The target is a bacterial protein containing a DUF4188 domain. Its site is a largely nonpolar surface formed by a helix and neighbouring strands and loops, with arginines along its edge.

Target sequence: MASINPGRMTHRYDGELVVFHIGMTVNKWWRPDQWMPLMGDMPRMLRELSVDPESGLLGFTMLLGSRGPYLVQYWSSLEKLYAYASAPQQEHRPAWTRFNRRARKTPGAVGIWHETHVVERAETIYVATPPMGLPRATETVPVTSRHDRARARVADGRTRGPAPVS

Starting binder, a helical miniprotein of 82 residues: KDKEFKKNFKKTYKSMSPEERKDFREFLLMIAKSIKENGNPEDEEFAKIFIEWVVMVLEINGDDDEEAKKFLKKFKEIFEKQ

Backbone model:
């Protein structure tokens, strides 16, 4: 078990930040044949991304939603996220392709969902917690007296948006 | 019901390829890590079901299976220093 970080912590990150939520809903729990292989595809996708330093994935947290597993992913680039999601011919991404193919073969048994958030500003605070969340994906730093209020953290947490389309 | 679900779970796991079984074991380890790191005091019923899933996976792989031993070791390491 990871020790707690004493005191008040926040994140430090300079650059583009995208938060990607992706999850499953297990609608027919009595059909493990429909959902068990899909659940295995999730760690494989994460392993593929985590071993590639150019993937753009900064980190992730897996949560258990009321209807199924759910990932919060932190990305350094919207373009890289979409490249991974749309890469039809890259052999090193068979888990993503398999995940989507399996999900289409489960009529109503498994739903998949995702949300993409391009972050303009981020504020975070962690008090006596283990390493977690955005600081774990980027950098964990102590809160200073200047950052002891949420409003100050939001003002300092500005991120860069995606590159302008020419 | 519970008995039918357990039969279907075991049948499904046995029908999966060795690679798919490994991936599912990794998923179970992710669940265990999520429970330890993120905690939910209302997860008692899920914890029972999750333990049953782990037991079923271990039973299917058997005591003599090196994969079962590796899985159990990794599972125990997640909860070490409880």

All structures and binding effects here are computed rather than measured, and may be mistaken. Each candidate is compared with the parent sequence, the best design so far. Substitutions always refer to the binder.

## Positions 5, 24 and 27

The first candidate combines p.Phe5Val, p.Phe24Tyr and p.Phe27Gly. Phe5 touches the target's Trp29, Pro32 and Trp35, Phe24 its Trp35 and Met36, and Phe27 its Met39, Pro43, Met62 and Pro69. Relative to the parent sequence, this is predicted to be a much poorer binder. Val5 and Tyr24 both lose the target's Trp35, and Gly27 only grazes its Met39 and Pro43. Lost aromatic packing is a likely cause, although no single substitution can be blamed.

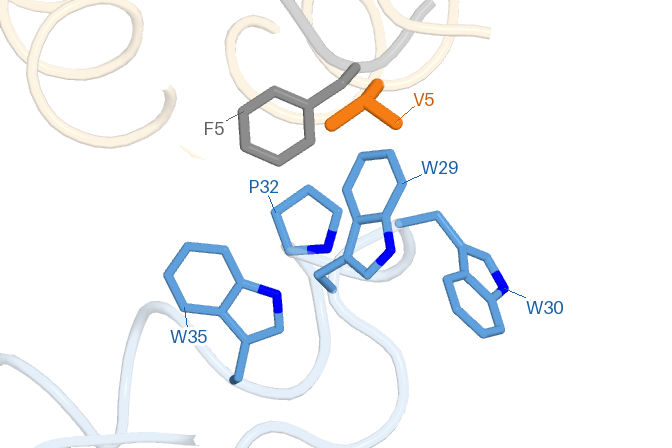
The p.Phe5Val site beside target Trp29, Trp30, Pro32 and Trp35, with the old side chain gray, the new one orange and target residues blue. Each close-up shows one of several predicted models, with close polar atoms joined by dashes; the description keeps to bonds found in a majority of the models.

## Position 24

In p.Phe24Met, a flexible chain replaces the second-helix ring that rests against the target's Trp35 and Met36. The substitution greatly weakens predicted binding. Met24 reaches the target's Met36 and Met39 but not Trp35, suggesting that nonpolar character is insufficient and the ring's shape matters.

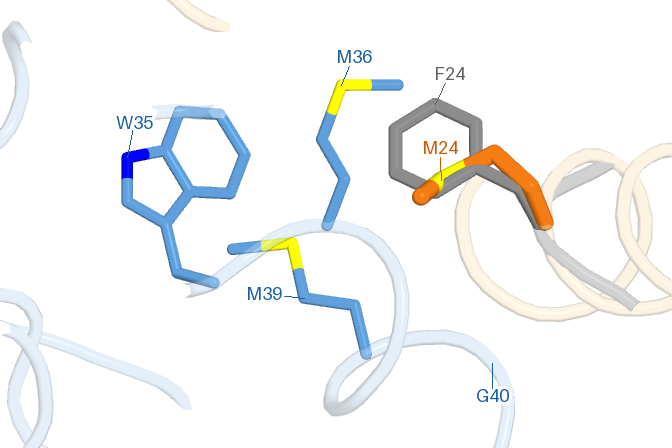
The p.Phe24Met site with target Trp35, Met36, Met39 and Gly40.

## Position 31

Ile31, also in the second helix, touches the target's Leu64. Given p.Ile31Ala, the binder is expected to bind better. Ala31 keeps that contact, and the binder's Trp53 now reaches the target's Met39. The smaller side chain may let the surfaces settle together. This candidate becomes the parent sequence.

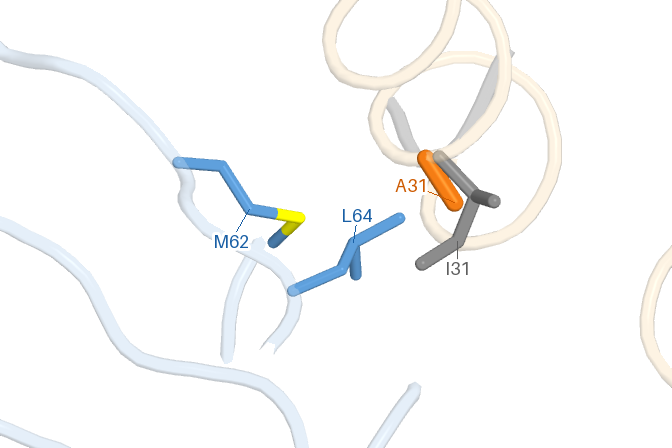
The p.Ile31Ala site with target Met62 and Leu64.

## Positions 13, 24 and 53

Here p.Tyr13Leu, p.Phe24Ile and p.Trp53Val come together. In the parent sequence, Tyr13 touches the target's Met36, Phe24 its Trp35, Met36 and Met39, and Trp53 its Trp35 and Met39. Their predicted effect is to weaken binding. Leu13 and Ile24 retain only the target's Met36, while Val53 makes no lasting contact. The smaller side chains probably leave the target's Trp35 and Met39 poorly covered.

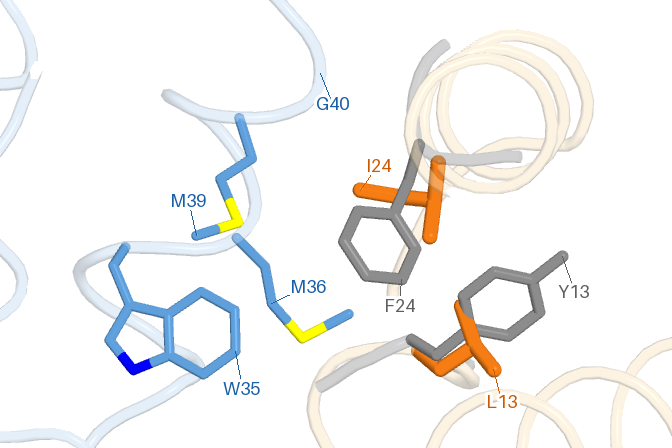
The p.Phe24Ile and p.Tyr13Leu sites with target Trp35, Met36, Met39 and Gly40.

## Positions 5, 23 and 26

This candidate carries p.Phe5Lys, p.Asp23Leu and p.Glu26Asp. Phe5 lies among the target's Trp29, Trp30, Pro32 and Trp35, Asp23 forms salt bridges with its Arg44 and Arg47, and Glu26 touches its Pro43. Should these be adopted, the target is predicted to be held more weakly. Lys5 loses the target's Pro32 and Trp35, and Leu23 cannot pair with arginine. Asp26 picks up the target's Arg47, apparently too little compensation.

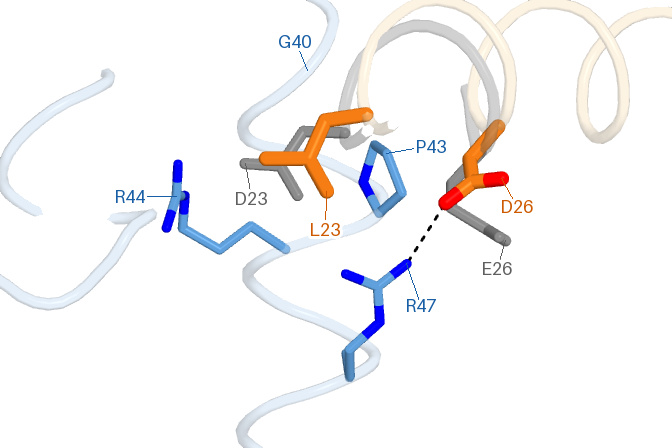
The p.Asp23Leu and p.Glu26Asp sites with target Gly40, Pro43, Arg44 and Arg47.

## Positions 19, 26 and 46

Next come p.Glu19Lys, p.Glu26Pro and p.Phe46Leu. Glu19 pairs with the target's Arg44, Glu26 touches its Pro43, and Phe46 meets its Leu64. Together they make a far poorer binder than the parent sequence in the model. Lys19 brings positive charge near the target's Arg44, and Leu46 scarcely reaches its Leu64. Pro26 keeps its contact but cannot donate a helical hydrogen bond. Charge repulsion and helix strain may both contribute.

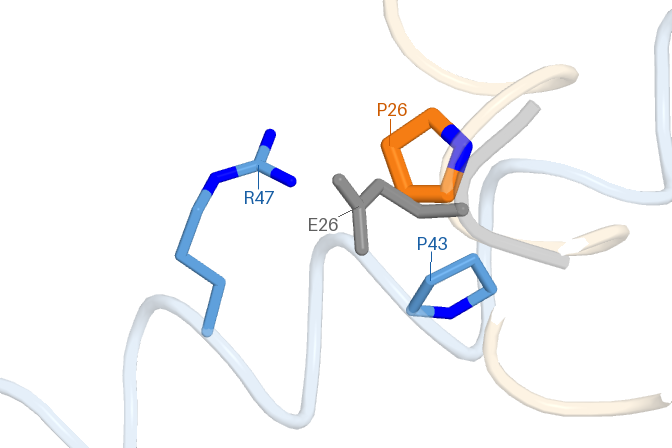
The p.Glu26Pro site with target Pro43 and Arg47.

## Positions 12, 23 and 27

The substitutions are p.Thr12Ile, p.Asp23Lys and p.Phe27Ser. Thr12 touches the target's Pro32, Asp33 and Met36 and hydrogen-bonds to the Asp33 backbone. Asp23 pairs with the target's arginines, and Phe27 covers the patch around its Met39. The combination sharply weakens predicted binding. No reliable bound arrangement emerges, so new contacts cannot be described. Placing lysine near arginines and removing a central ring are plausible causes.

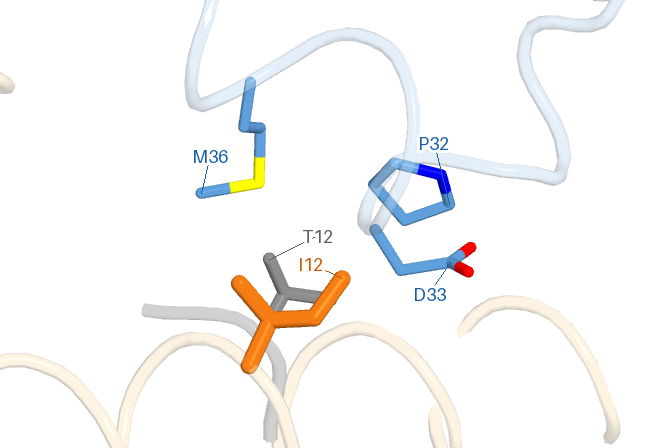
The p.Thr12Ile site with target Pro32, Asp33 and Met36.

## Position 8

Asn8, in the first helix, touches the target's Pro32. With p.Asn8Phe, the binder is expected to bind much as before. Phe8 adds contact with the target's Asp33, but Phe5 loses the target's Trp35 and Thr12 loses its hydrogen bond. Gains and losses may cancel, and the parent sequence stays.

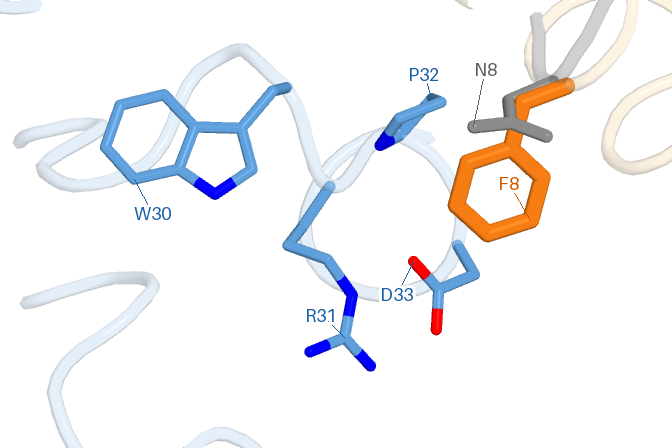
The p.Asn8Phe site with target Trp30, Arg31, Pro32 and Asp33.

## Position 20

The substitution p.Glu20Gly removes a carboxylate paired with the target's Arg102. Its computed effect is to leave binding about as it is. Gly20 makes no persistent contact, so this salt bridge seems to contribute little, as is common for exposed ion pairs. Glu20 is retained.

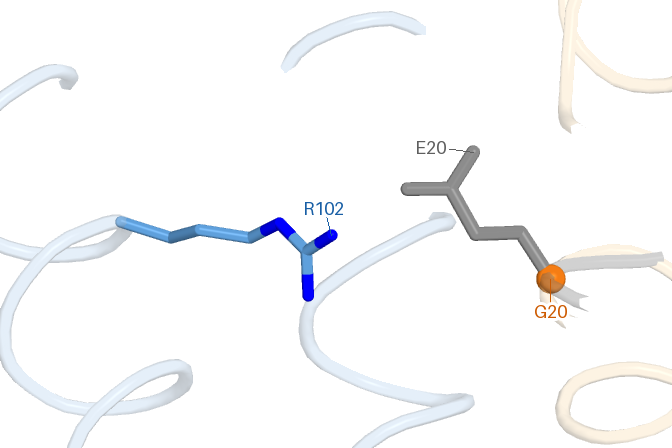
The p.Glu20Gly site with target Arg102.

## Positions 12, 24 and 30

This candidate joins p.Thr12Phe, p.Phe24Leu and p.Met30His. Thr12 and Phe24 flank the target's Met36, while Met30 touches its Pro43, Leu46 and Met62. With these adopted, the predicted hold on the target is much weaker. Phe12 reaches the target's Pro37 but forfeits the hydrogen bond, Leu24 keeps only its Met36, and His30 trades its Pro43 and Leu46 for Phe60. Losing the ring at 24 again may matter, as may putting polar histidine on a nonpolar patch.

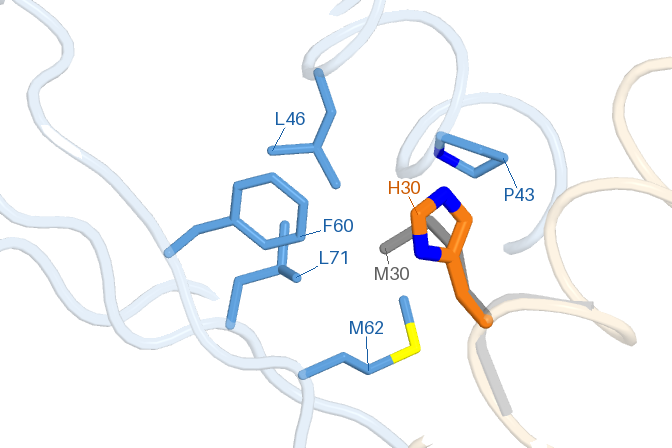
The p.Met30His site with target Pro43, Leu46, Phe60, Met62 and Leu71.

## Positions 12, 34 and 46

Now p.Thr12Val, p.Ser34Ala and p.Phe46Val are combined. Thr12 and Ser34 hydrogen-bond to the target's backbone at Asp33 and Met62, respectively, and Phe46 touches its Leu64. The result is predicted to be a binder roughly equivalent to the parent sequence, which stays. Both hydrogen bonds disappear, but Val12 and Ala34 preserve nonpolar contact. Val46 loses touch with the target's Leu64, and the binder's Phe50 moves in, perhaps compensating.

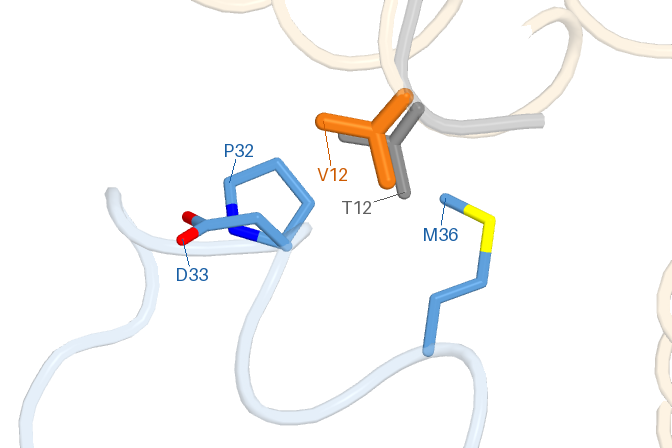
The p.Thr12Val site with target Pro32, Asp33 and Met36.

## Position 8 again

In p.Asn8Ala, the side chain beside the target's Pro32 shrinks to a methyl group. This has no appreciable effect on predicted binding and is not carried forward. Ala8 keeps the contact. Since phenylalanine is also tolerated, size seems unimportant here.

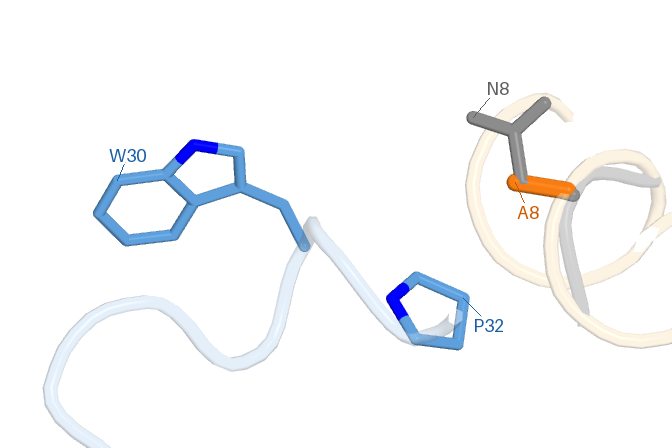
The p.Asn8Ala site with target Trp30 and Pro32.

## Positions 20, 24 and 43

The candidate contains p.Glu20Met, p.Phe24Met and p.Asp43Gln. Glu20 pairs with the target's Arg102, Phe24 touches its Trp35, Met36 and Met39, and the binder's loop residue Asp43 has no regular partner. Given these, the binder is expected to bind worse. Met20 finds the target's Pro37, Met24 keeps only its Met36, and Gln43 remains free. The leading suspect is p.Phe24Met, which was harmful alone.

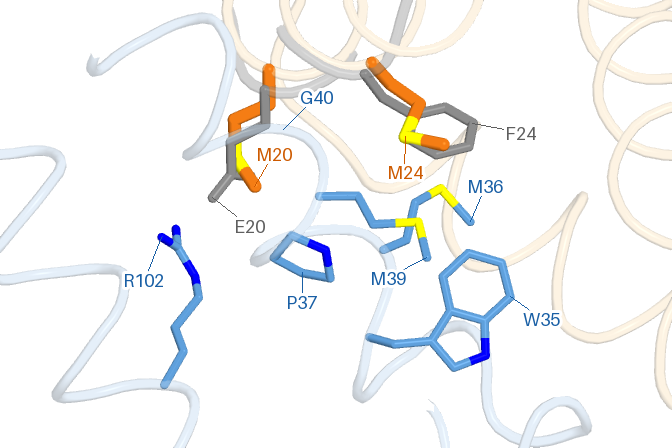
The p.Phe24Met and p.Glu20Met sites with target Trp35, Met36, Pro37, Met39, Gly40 and Arg102.

## Position 43

The substitution p.Asp43Thr alters the same unpartnered loop residue on its own. Its predicted effect is to leave binding essentially unchanged. Thr43 likewise makes no sustained contact, which probably explains the indifference. The parent sequence stays.

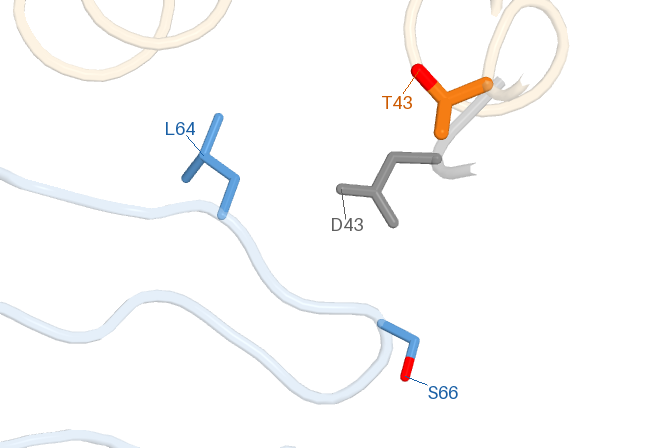
The p.Asp43Thr site with target Leu64 and Ser66.

## Positions 16, 36 and 63

This candidate combines p.Met16Phe, p.Lys36Ile and p.Asp63Lys. Met16, in a loop, touches the target's Met36, Lys36 only brushes its Met1, and Asp63 has no stable contact. Should these be adopted, the target is predicted to be held more tightly. Phe16 spans the target's Met36 and Pro37, while Ile36 and Lys63 stay clear of the interface. Asn8 gains a hydrogen bond to the target's Asp33 as Thr12 loses its own. The added ring is a plausible contributor, but its effect is not isolated. All three substitutions are kept.

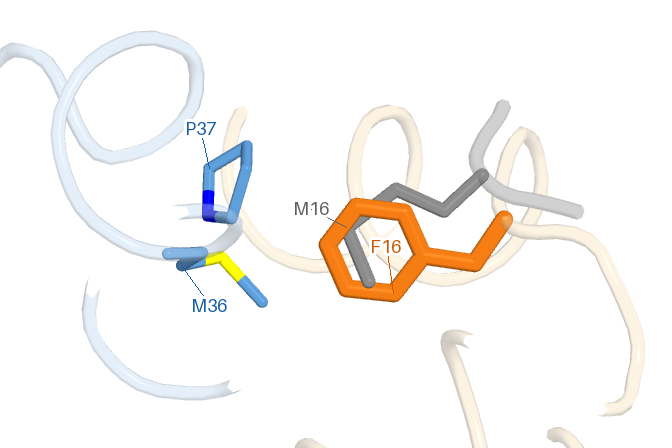
The p.Met16Phe site with target Met36 and Pro37.

## What the target wants

The best design carries p.Met16Phe, p.Ile31Ala, p.Lys36Ile and p.Asp63Lys. It is predicted to bind better than the starting binder, with a confidently modelled interface.

Final sequence: KDKEFKKNFKKTYKSFSPEERKDFREFLLMAAKSIIENGNPEDEEFAKIFIEWVVMVLEINGKDDEEAKKFLKKFKEIFEKQ

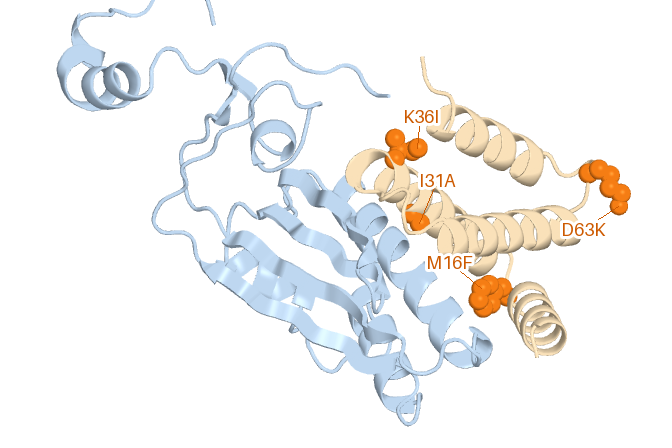
The final complex, with the target pale blue, the binder pale orange and side chains differing from the start as orange spheres.

The predictions favor aromatic and other nonpolar side chains over the target's surface from Trp35 to Pro43 and around Met62. Phenylalanine at binder position 24 has the firmest support: every candidate replacing it fares worse, although it touches only the target's Met36 in the final model. Phe5, Phe16, Phe27, Met30 and Trp53 also appear useful, on evidence from combined substitutions. Beside the target's Leu64, position 31 favors alanine over isoleucine.

Acidic residues at binder positions 19 and 23 appear to suit the target's arginine edge, while positions 8, 20 and 43 tolerate change. The predictions argue against trimming the central rings, placing lysine near the target's Arg44, or introducing proline or histidine where the second helix meets its Pro43.